Reshaping an antibody interface on a bacterial Ig-like domain

The target is a bacterial Ig-like domain-containing protein from a Pseudonocardiales bacterium: MIQVPLPFGLGGFAISVANVSPTNAAGTVQFKDNGTNIDGPVRVFGGVAVGPFTTLRAGQHSVTAVFTPSDPTKFKSSTSNTVTFRF

The starting binder is an antibody Fv: VH: EVQLVESGGDLVKPGGSLKLSCAASGFTFDDKVMSWVRQTPDKRLEWVATIYGDGSSTYYPDTVKGRFTISRDNAKNTLYLQMSSLKSEDTAMYYCTRGSGYRAVRGSSFYYWGQGTSVTVSS VL: NIMMTQSPSSLAVSAGEKVTMNCKSSQSLKLFGGLMNALAWYQQKPGQSPKLLIYWASIQFSGVPDRFTGSGSGTDFTLTISSVQTEDLAVYYCHQSLRVNRPTFGGGTKLEIK

Predicted structure:
């Protein structure tokens, strides 16, 4: 299972985080903005993936994340909730 | 997958002009800040130019300001570098690079690099 | 401009060994009250273009093997390869992005495998 909270801003960047359960599920997370990959997938550490630091255009954004397990025989891939916000 | 393919490098005489191109694919081009970075024969890397995703802002170091112009055609997914008044110290491999978002801010890095195109300025 | 000094200029190690290499900046690279450092590491294998390894001093870019780690703060930074593999033969560059219009690179550290 993967969930994303509301992204936070820092110095003009928007920063997304994903929480993956169970916390021992190894793999990568692909963050998306309005259905488009932000950058490449990032590694999960201790059930948390910190998304790419990215600068977003002003307007409405819908962020999702896709978890891909390192061992698909032990864990299933999954898609997060959607977080919608205005930047 | 992100692909950046540079072209247009050549041998030119001092004072000459040259226009480099970079064909981009695998991402939403107009959403991404683009830059040129060059590698001189002594293998040192030097930032050359940056342009925002919509083309609204451009930045240059003093070493090339007034001689180089970065531009983009978002309909053709192509980045350009127009070089004029070329000097021998402009001899380098020129790389097209993509950033993380539509603009450069403090802390921005060069996320993806093309293969480079070679420019030699020699008498 | 911020000067970036890398050391050593070159080194040779055996496969499986741990490698550290250093990058020093002439000014602090701290941002956001010291929370982040505007420092990146790139790998350039022979005949290839540079590739981003580490950004924000310690965050691995997508696709980077676990053996590559970055550390340091302020003016002193380290790239560590925990167990060097033969494909790690490359020049490694550090890069500062403290200001938008003034990024600079270090001179590189050449890593050779015995």

Binder residues carry H: or L: for the heavy or light chain, target residues have no prefix, and numbering is sequential along each chain. Nothing here comes from experiment; every structure and outcome is computed.

The site has a hydrophobic patch, formed by Leu10, Phe13 and Phe53, which the light chain largely covers. CDR-H3 hydrogen-bonds along the stretch from Phe53 to Thr55. Around these contacts, salt bridges join H:Asp31 to Arg57, H:Arg98 to Asp39 and L:Asp66 to Arg43. Each mutant is built on and compared with the working design, the best so far.

H:Arg103Phe + L:Tyr55Val is predicted to be harmful. Beforehand, the backbone of H:Arg103 in CDR-H3 hydrogen-bonds to Thr55, and the framework residue L:Tyr55 rests against Phe53. Valine may be too short to cover that ring, but the mutant has no reliable modelled placement to confirm this.

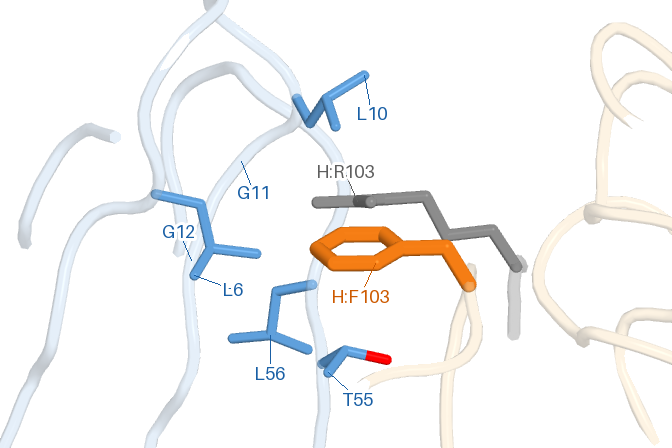
H:Arg103Phe near Leu10, Thr55 and Leu56, with the old side chain gray, the new one orange and target residues blue. Here and below, any dashes link polar atoms that lie close in one sampled model; the text counts only contacts that most of the models share.

H:Ser100Asn + H:Tyr111His + L:Ser62Trp is a better predicted binder and becomes the working design. H:Asn100 keeps serine's hydrogen bonds to Phe53 and Thr54, while H:His111 loses tyrosine's bond to the Phe53 backbone. In CDR-L2, L:Trp62 trades a hydrogen bond to Pro41 for packing across Asp39, Gly40 and Pro41, and H:Tyr112 and L:Phe61 also reach Asp39. Broader coverage of this loop may explain the gain, though no substitution is isolated.

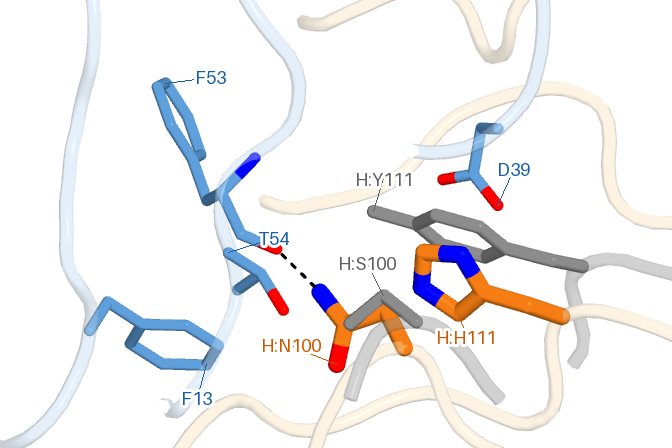
H:Ser100Asn + H:Tyr111His with target Phe13, Asp39, Phe53 and Thr54.

For H:Asp31Ser + L:Trp56Tyr, the predicted effect is strongly negative, and no dependable complex emerges. Serine cannot supply the CDR-H1 salt bridge to Arg57, and tyrosine offers less surface than the tryptophan lying against Leu10, Phe13, Ile15 and Phe53. Either change could be responsible.

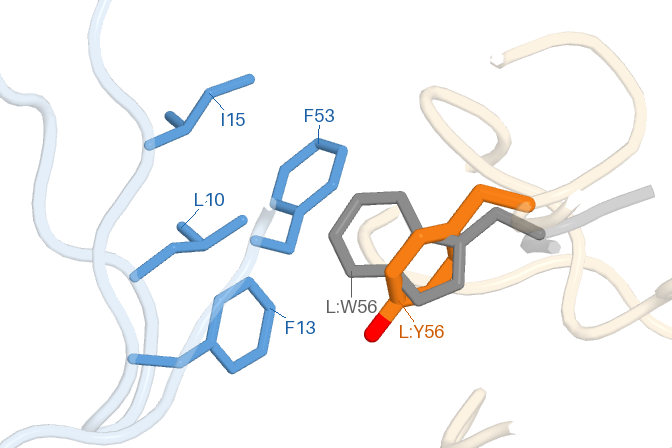
L:Trp56Tyr among target Leu10, Phe13, Ile15 and Phe53.

H:Asn100Tyr is predicted to destabilize the complex greatly. Asparagine sits close enough to hydrogen-bond to the Phe53 backbone, so a bulky ring probably lacks room here. The mutant's own binding geometry is uncertain.

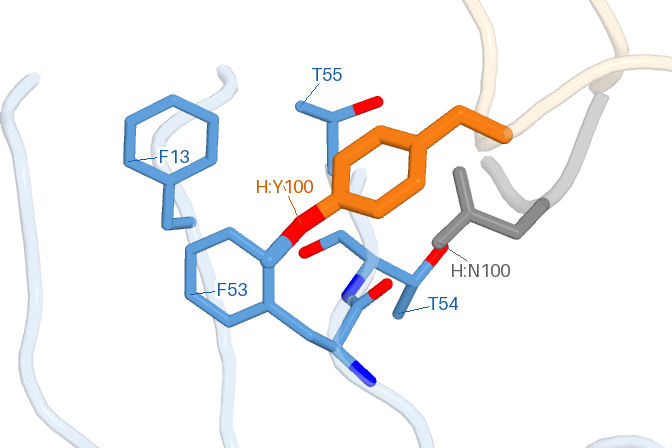
H:Asn100Tyr beside target Phe13, Phe53, Thr54 and Thr55.

H:Gly101Ser is computed to be unfavorable. This CDR-H3 glycine only grazes Thr54 and Thr55, whereas serine hydrogen-bonds to the Thr55 backbone. However, H:Asn100 loses its bond to Phe53, H:Arg103 loses its bond to Thr55, and L:Ile59 leaves Phe53. The new bond seems to come at the expense of the surrounding fit.

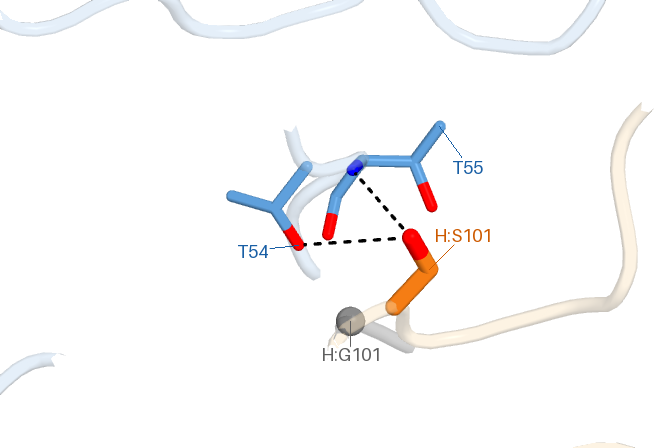
H:Gly101Ser next to target Thr54 and Thr55.

H:Gly101Arg + H:Ser108Ile + L:Phe32Gly is a much poorer predicted binder. It enlarges CDR-H3 residues that only skim the target and removes the CDR-L1 ring covering Leu10 and Gly11. Crowding and lost packing are both plausible, but the mutant cannot be placed with confidence.

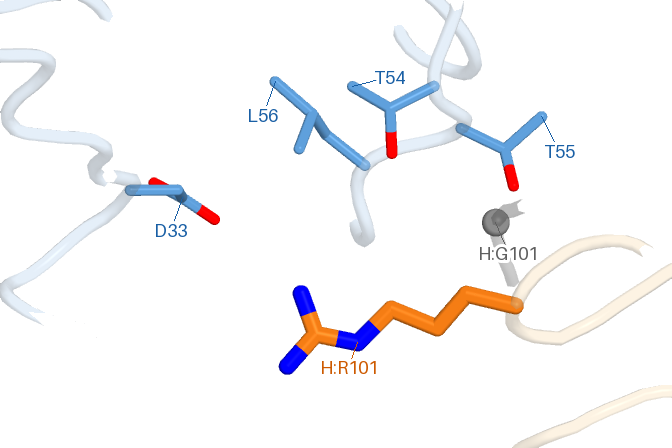
H:Gly101Arg with target Asp33, Thr54, Thr55 and Leu56.

H:Asp30Ser + H:Asp31Asn + H:Asn100Lys is predicted to be very harmful. In the working design both aspartates form salt bridges with Arg57, which neutral replacements cannot do. Lysine also puts a long, charged chain where asparagine meets the Phe53 backbone. No trustworthy structure results, and the causes remain entangled.

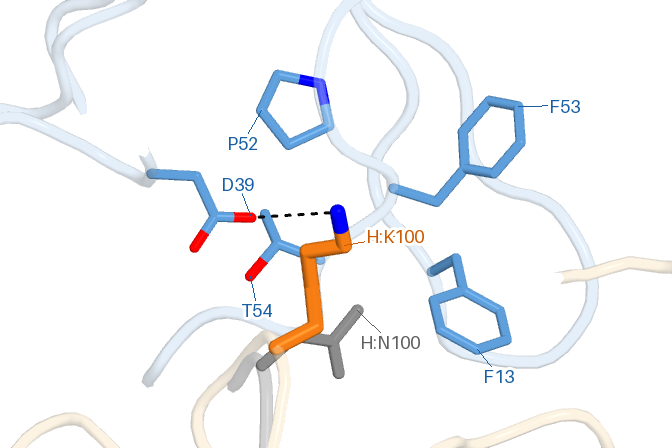
H:Asn100Lys near target Asp39, Pro52, Phe53 and Thr54.

The predicted effect of H:Arg103Asn + L:Trp62Leu is negative. H:Asn103 keeps the backbone bond to Thr55 and adds a side-chain bond. L:Leu62, however, covers only Gly40, where tryptophan also spans Asp39 and Pro41. This suggests that a broad, flat ring suits the loop, although the arginine may matter too.

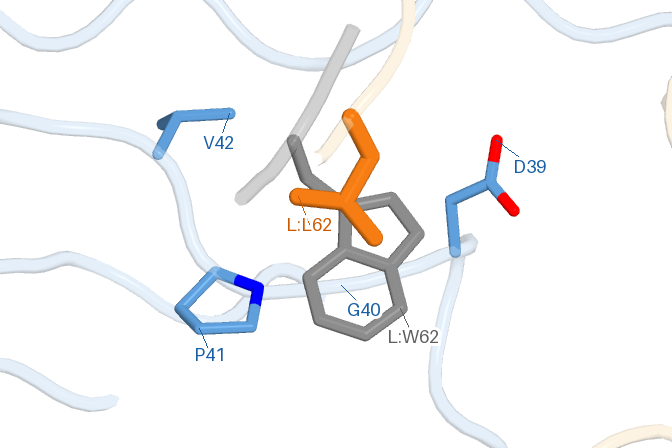
L:Trp62Leu against target Asp39, Gly40, Pro41 and Val42.

H:Gly101Phe + H:Arg103Ser is computed to be highly unfavorable, with no convincing binding mode. H:Arg103 bonds to Thr55 through its backbone, which serine could also do in principle. A ring in place of glycine, close to Thr54 and Thr55, is therefore the likelier problem, though it is not tested alone.

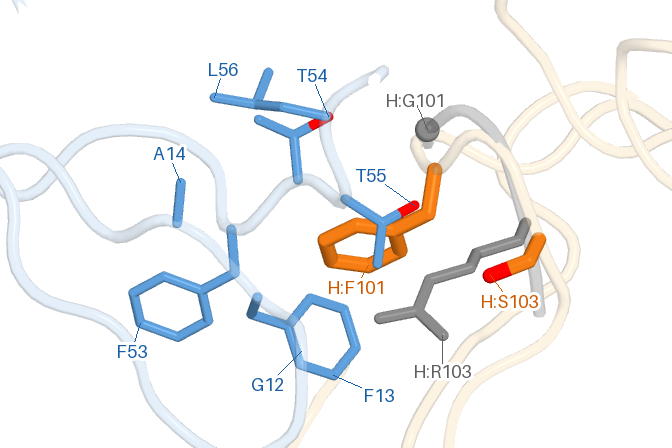
H:Gly101Phe + H:Arg103Ser laid onto the working design's pose, near target Phe13, Thr54 and Thr55.

H:Arg106Phe + H:Ser108Phe + L:Phe32Leu is predicted to destabilize the complex. The heavy-chain positions merely exchange faint contact with Phe13 for faint contact with Phe53. Meanwhile, L:Leu32 has no steady hold on Leu10 or Gly11, and L:Ile59 loses Phe53. The added rings apparently bury too little surface to compensate.

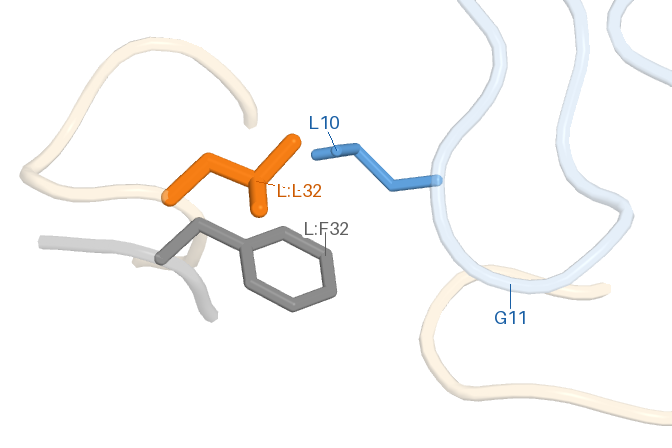
L:Phe32Leu beside target Leu10 and Gly11.

H:Asn100Ser is predicted to be helpful and is carried forward. The restored serine keeps the hydrogen bond to the Phe53 backbone, although the bond to Thr54 drops out. The contacts do not explain the gain; the smaller side chain may simply fit more easily.

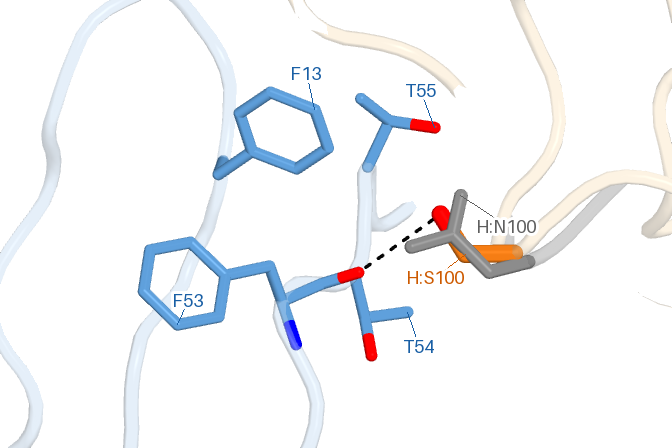
H:Asn100Ser with target Phe13, Phe53, Thr54 and Thr55.

L:Phe32Leu alone gives a poorer predicted binder. This time leucine still lies against Leu10 and Gly11, and H:Ser100 regains its bond to Thr54, but L:Ile59 again loses Phe53. A flat ring may cover the exposed backbone at Gly11 better than a branched side chain does.

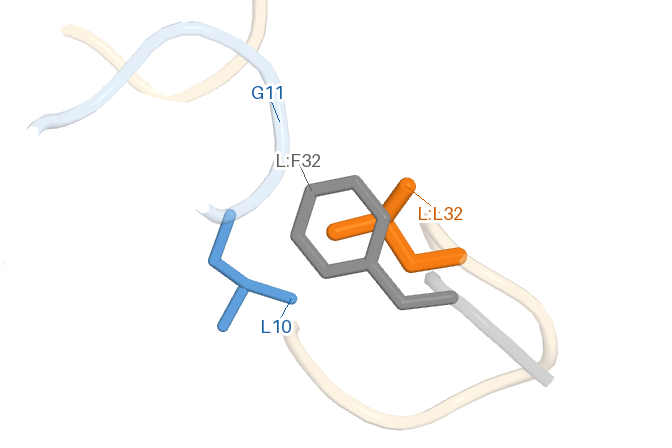
L:Phe32Leu facing target Leu10 and Gly11.

H:Arg98Lys + H:Tyr102Ser has a strongly negative predicted effect, and the mutant's position on the target is unresolved. Lysine keeps the charge that pairs with Asp39 but lacks arginine's forked hydrogen-bonding group. Serine could retain the backbone bonds to Thr55, but not the ring's packing against Arg57. Both may contribute.

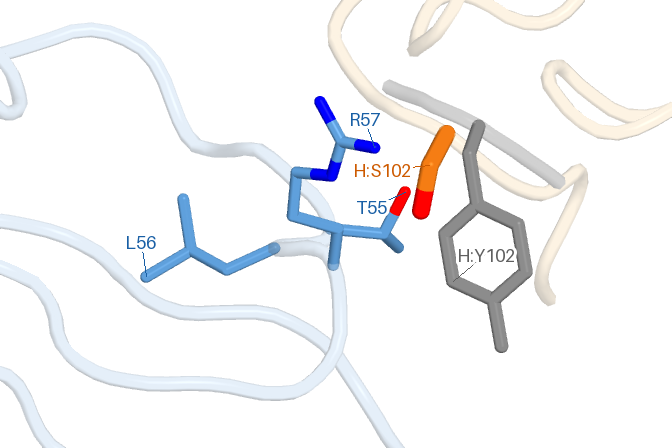
H:Tyr102Ser near target Thr55, Leu56 and Arg57.

H:Asp31Glu + H:Ser100His is computed to be very unfavorable. Despite its matching charge, glutamate loses the salt bridge and scarcely reaches Arg57. Histidine presses against Phe13, Phe53, Thr54 and Thr55 but gives up serine's bond to Phe53, and L:Val64 loses its bond to Arg43. Extra packing seems a poor exchange for these polar contacts.

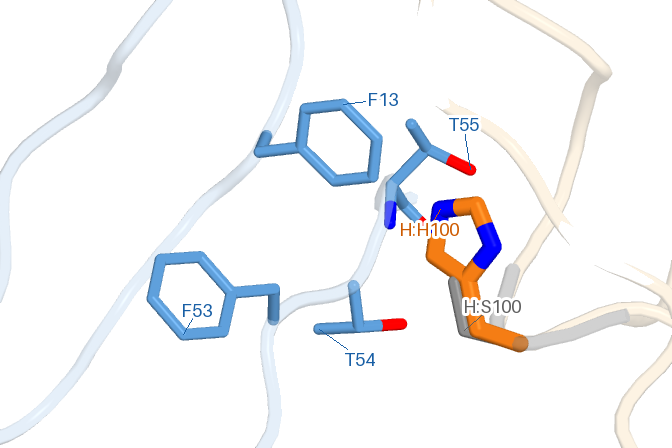
H:Ser100His among target Phe13, Phe53, Thr54 and Thr55.

L:Trp56Met is predicted to stabilize the complex and joins the working design. Like tryptophan, this CDR-L2 methionine contacts Phe13 and Phe53, and the H:Ser100 backbone recovers its bond to Thr54. A flexible hydrophobic chain may settle against these rings more comfortably than a rigid indole.

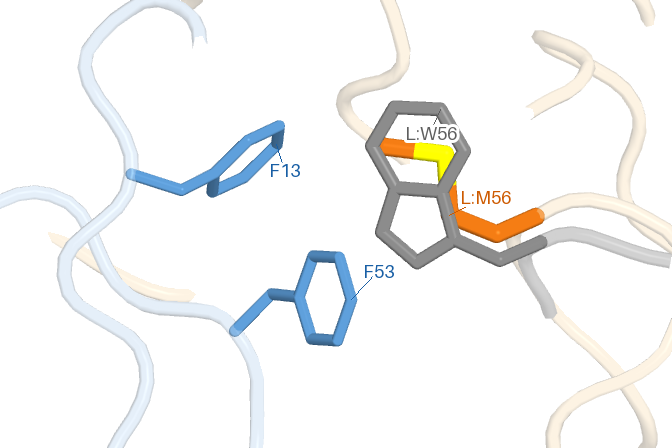
L:Trp56Met against target Phe13 and Phe53.

H:His111Tyr + L:Ile59Trp is computed to be favorable, and both substitutions are kept. Where histidine makes only glancing contact, tyrosine hydrogen-bonds to the Phe53 backbone. L:Trp59 extends isoleucine's packing on Phe53 to Val50. Nearby, L:Tyr55 gains a bond to Phe53 as H:Ser100 loses its own, L:Met36 reaches Leu10, and L:Phe61 leaves Asp39. The benefit may come from the restored bond, the wider hydrophobic cover or both.

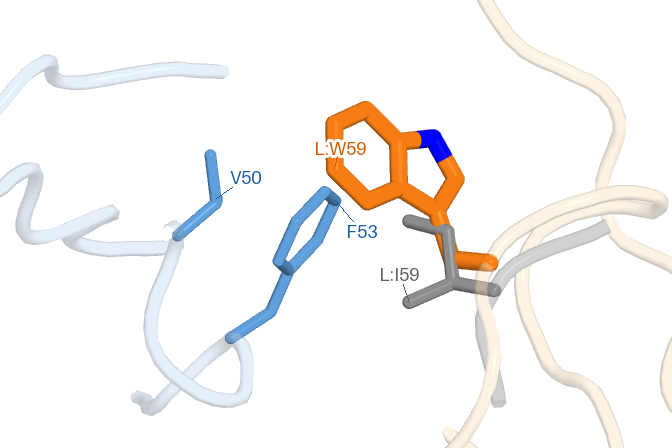
L:Ile59Trp beside target Val50 and Phe53.

H:Tyr102Thr is a far poorer predicted binder. Threonine keeps the backbone bonds to Thr55 and still touches Arg57, but loses tyrosine's hydrogen bond to that arginine. H:Val105 also comes off Phe13, and L:Phe32 off Leu10 and Gly11, despite added contacts at Arg57 and Phe53. The tyrosine may help seat the whole binder.

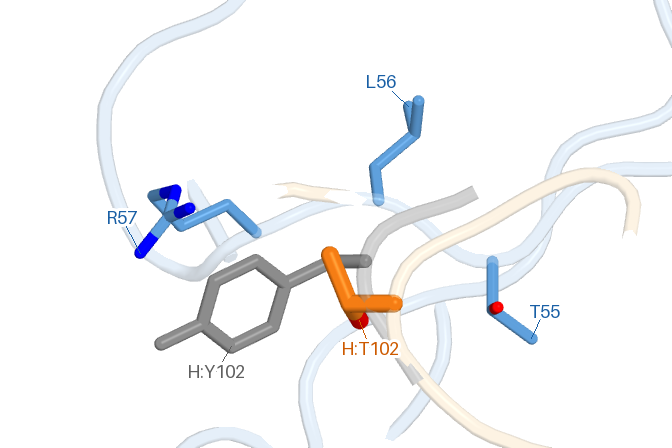
H:Tyr102Thr with target Thr55, Leu56 and Arg57.

H:Arg106Lys + H:Tyr111Phe + L:Tyr55Asn is predicted to be severely harmful. H:Lys106 stays peripheral, like the arginine. H:Phe111 rests on Pro52 but lacks the hydroxyl that bonds to the Phe53 backbone, and L:Asn55 loses both packing and hydrogen bonding there. Light-chain coverage of Leu10, Gly11 and Phe13 also thins. New contacts from H:Ser100 and H:Val105 apparently cannot offset these losses.

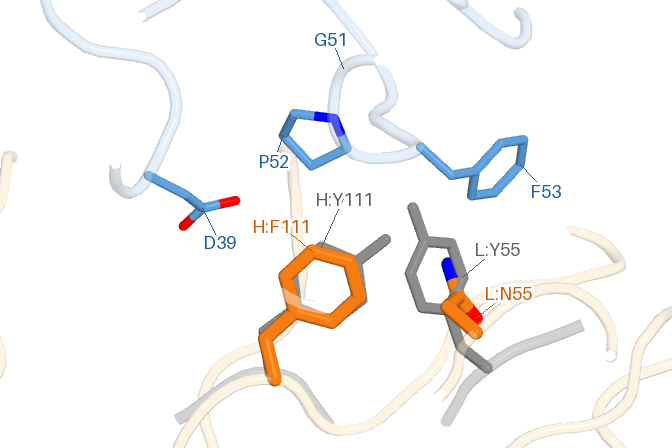
H:Tyr111Phe + L:Tyr55Asn near target Asp39, Gly51, Pro52 and Phe53.

The best design overall is a far better predicted binder than the start. It carries L:Trp56Met + L:Ile59Trp + L:Ser62Trp, with the heavy chain back at its starting sequence: VH: EVQLVESGGDLVKPGGSLKLSCAASGFTFDDKVMSWVRQTPDKRLEWVATIYGDGSSTYYPDTVKGRFTISRDNAKNTLYLQMSSLKSEDTAMYYCTRGSGYRAVRGSSFYYWGQGTSVTVSS VL: NIMMTQSPSSLAVSAGEKVTMNCKSSQSLKLFGGLMNALAWYQQKPGQSPKLLIYMASWQFWGVPDRFTGSGSGTDFTLTISSVQTEDLAVYYCHQSLRVNRPTFGGGTKLEIK

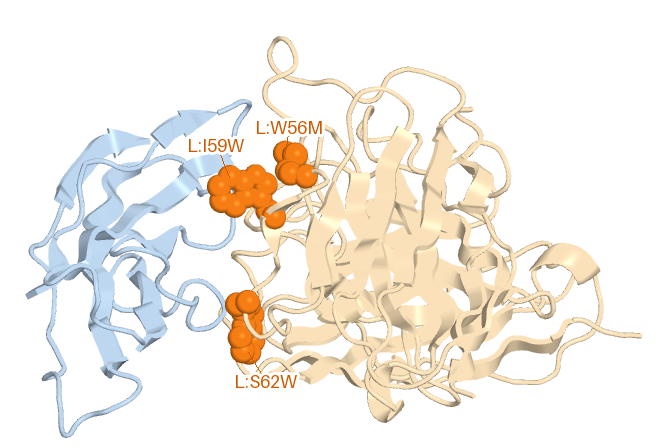
The final complex, with the target pale blue, the binder pale orange and side chains that differ from the start as orange spheres.

Against this target, the predictions favor a light chain that covers the hydrophobic patch and the neighboring loop: flexible L:Met56 on Phe13 and Phe53, aromatic L:Phe32 on Leu10 and Gly11, L:Trp59 over Val50 and Phe53, and L:Trp62 across Asp39 to Pro41. The evidence for both tryptophans comes from combined substitutions. H:Tyr111 and L:Tyr55 supply hydroxyls for the Phe53 backbone.

In CDR-H3, the predictions favor a small serine at H:100, glycine at H:101 and tyrosine at H:102, where the backbone pairs with Thr55 and the side chain meets Arg57. The best design also keeps the salt bridges from H:Asp31, H:Arg98 and L:Asp66. The computed outcomes argue against adding bulk at H:100 or H:101, shrinking L:Phe32 or H:Tyr102 and, less certainly, replacing L:Tyr55 or disturbing the heavy-chain salt bridges, even with residues of the same charge.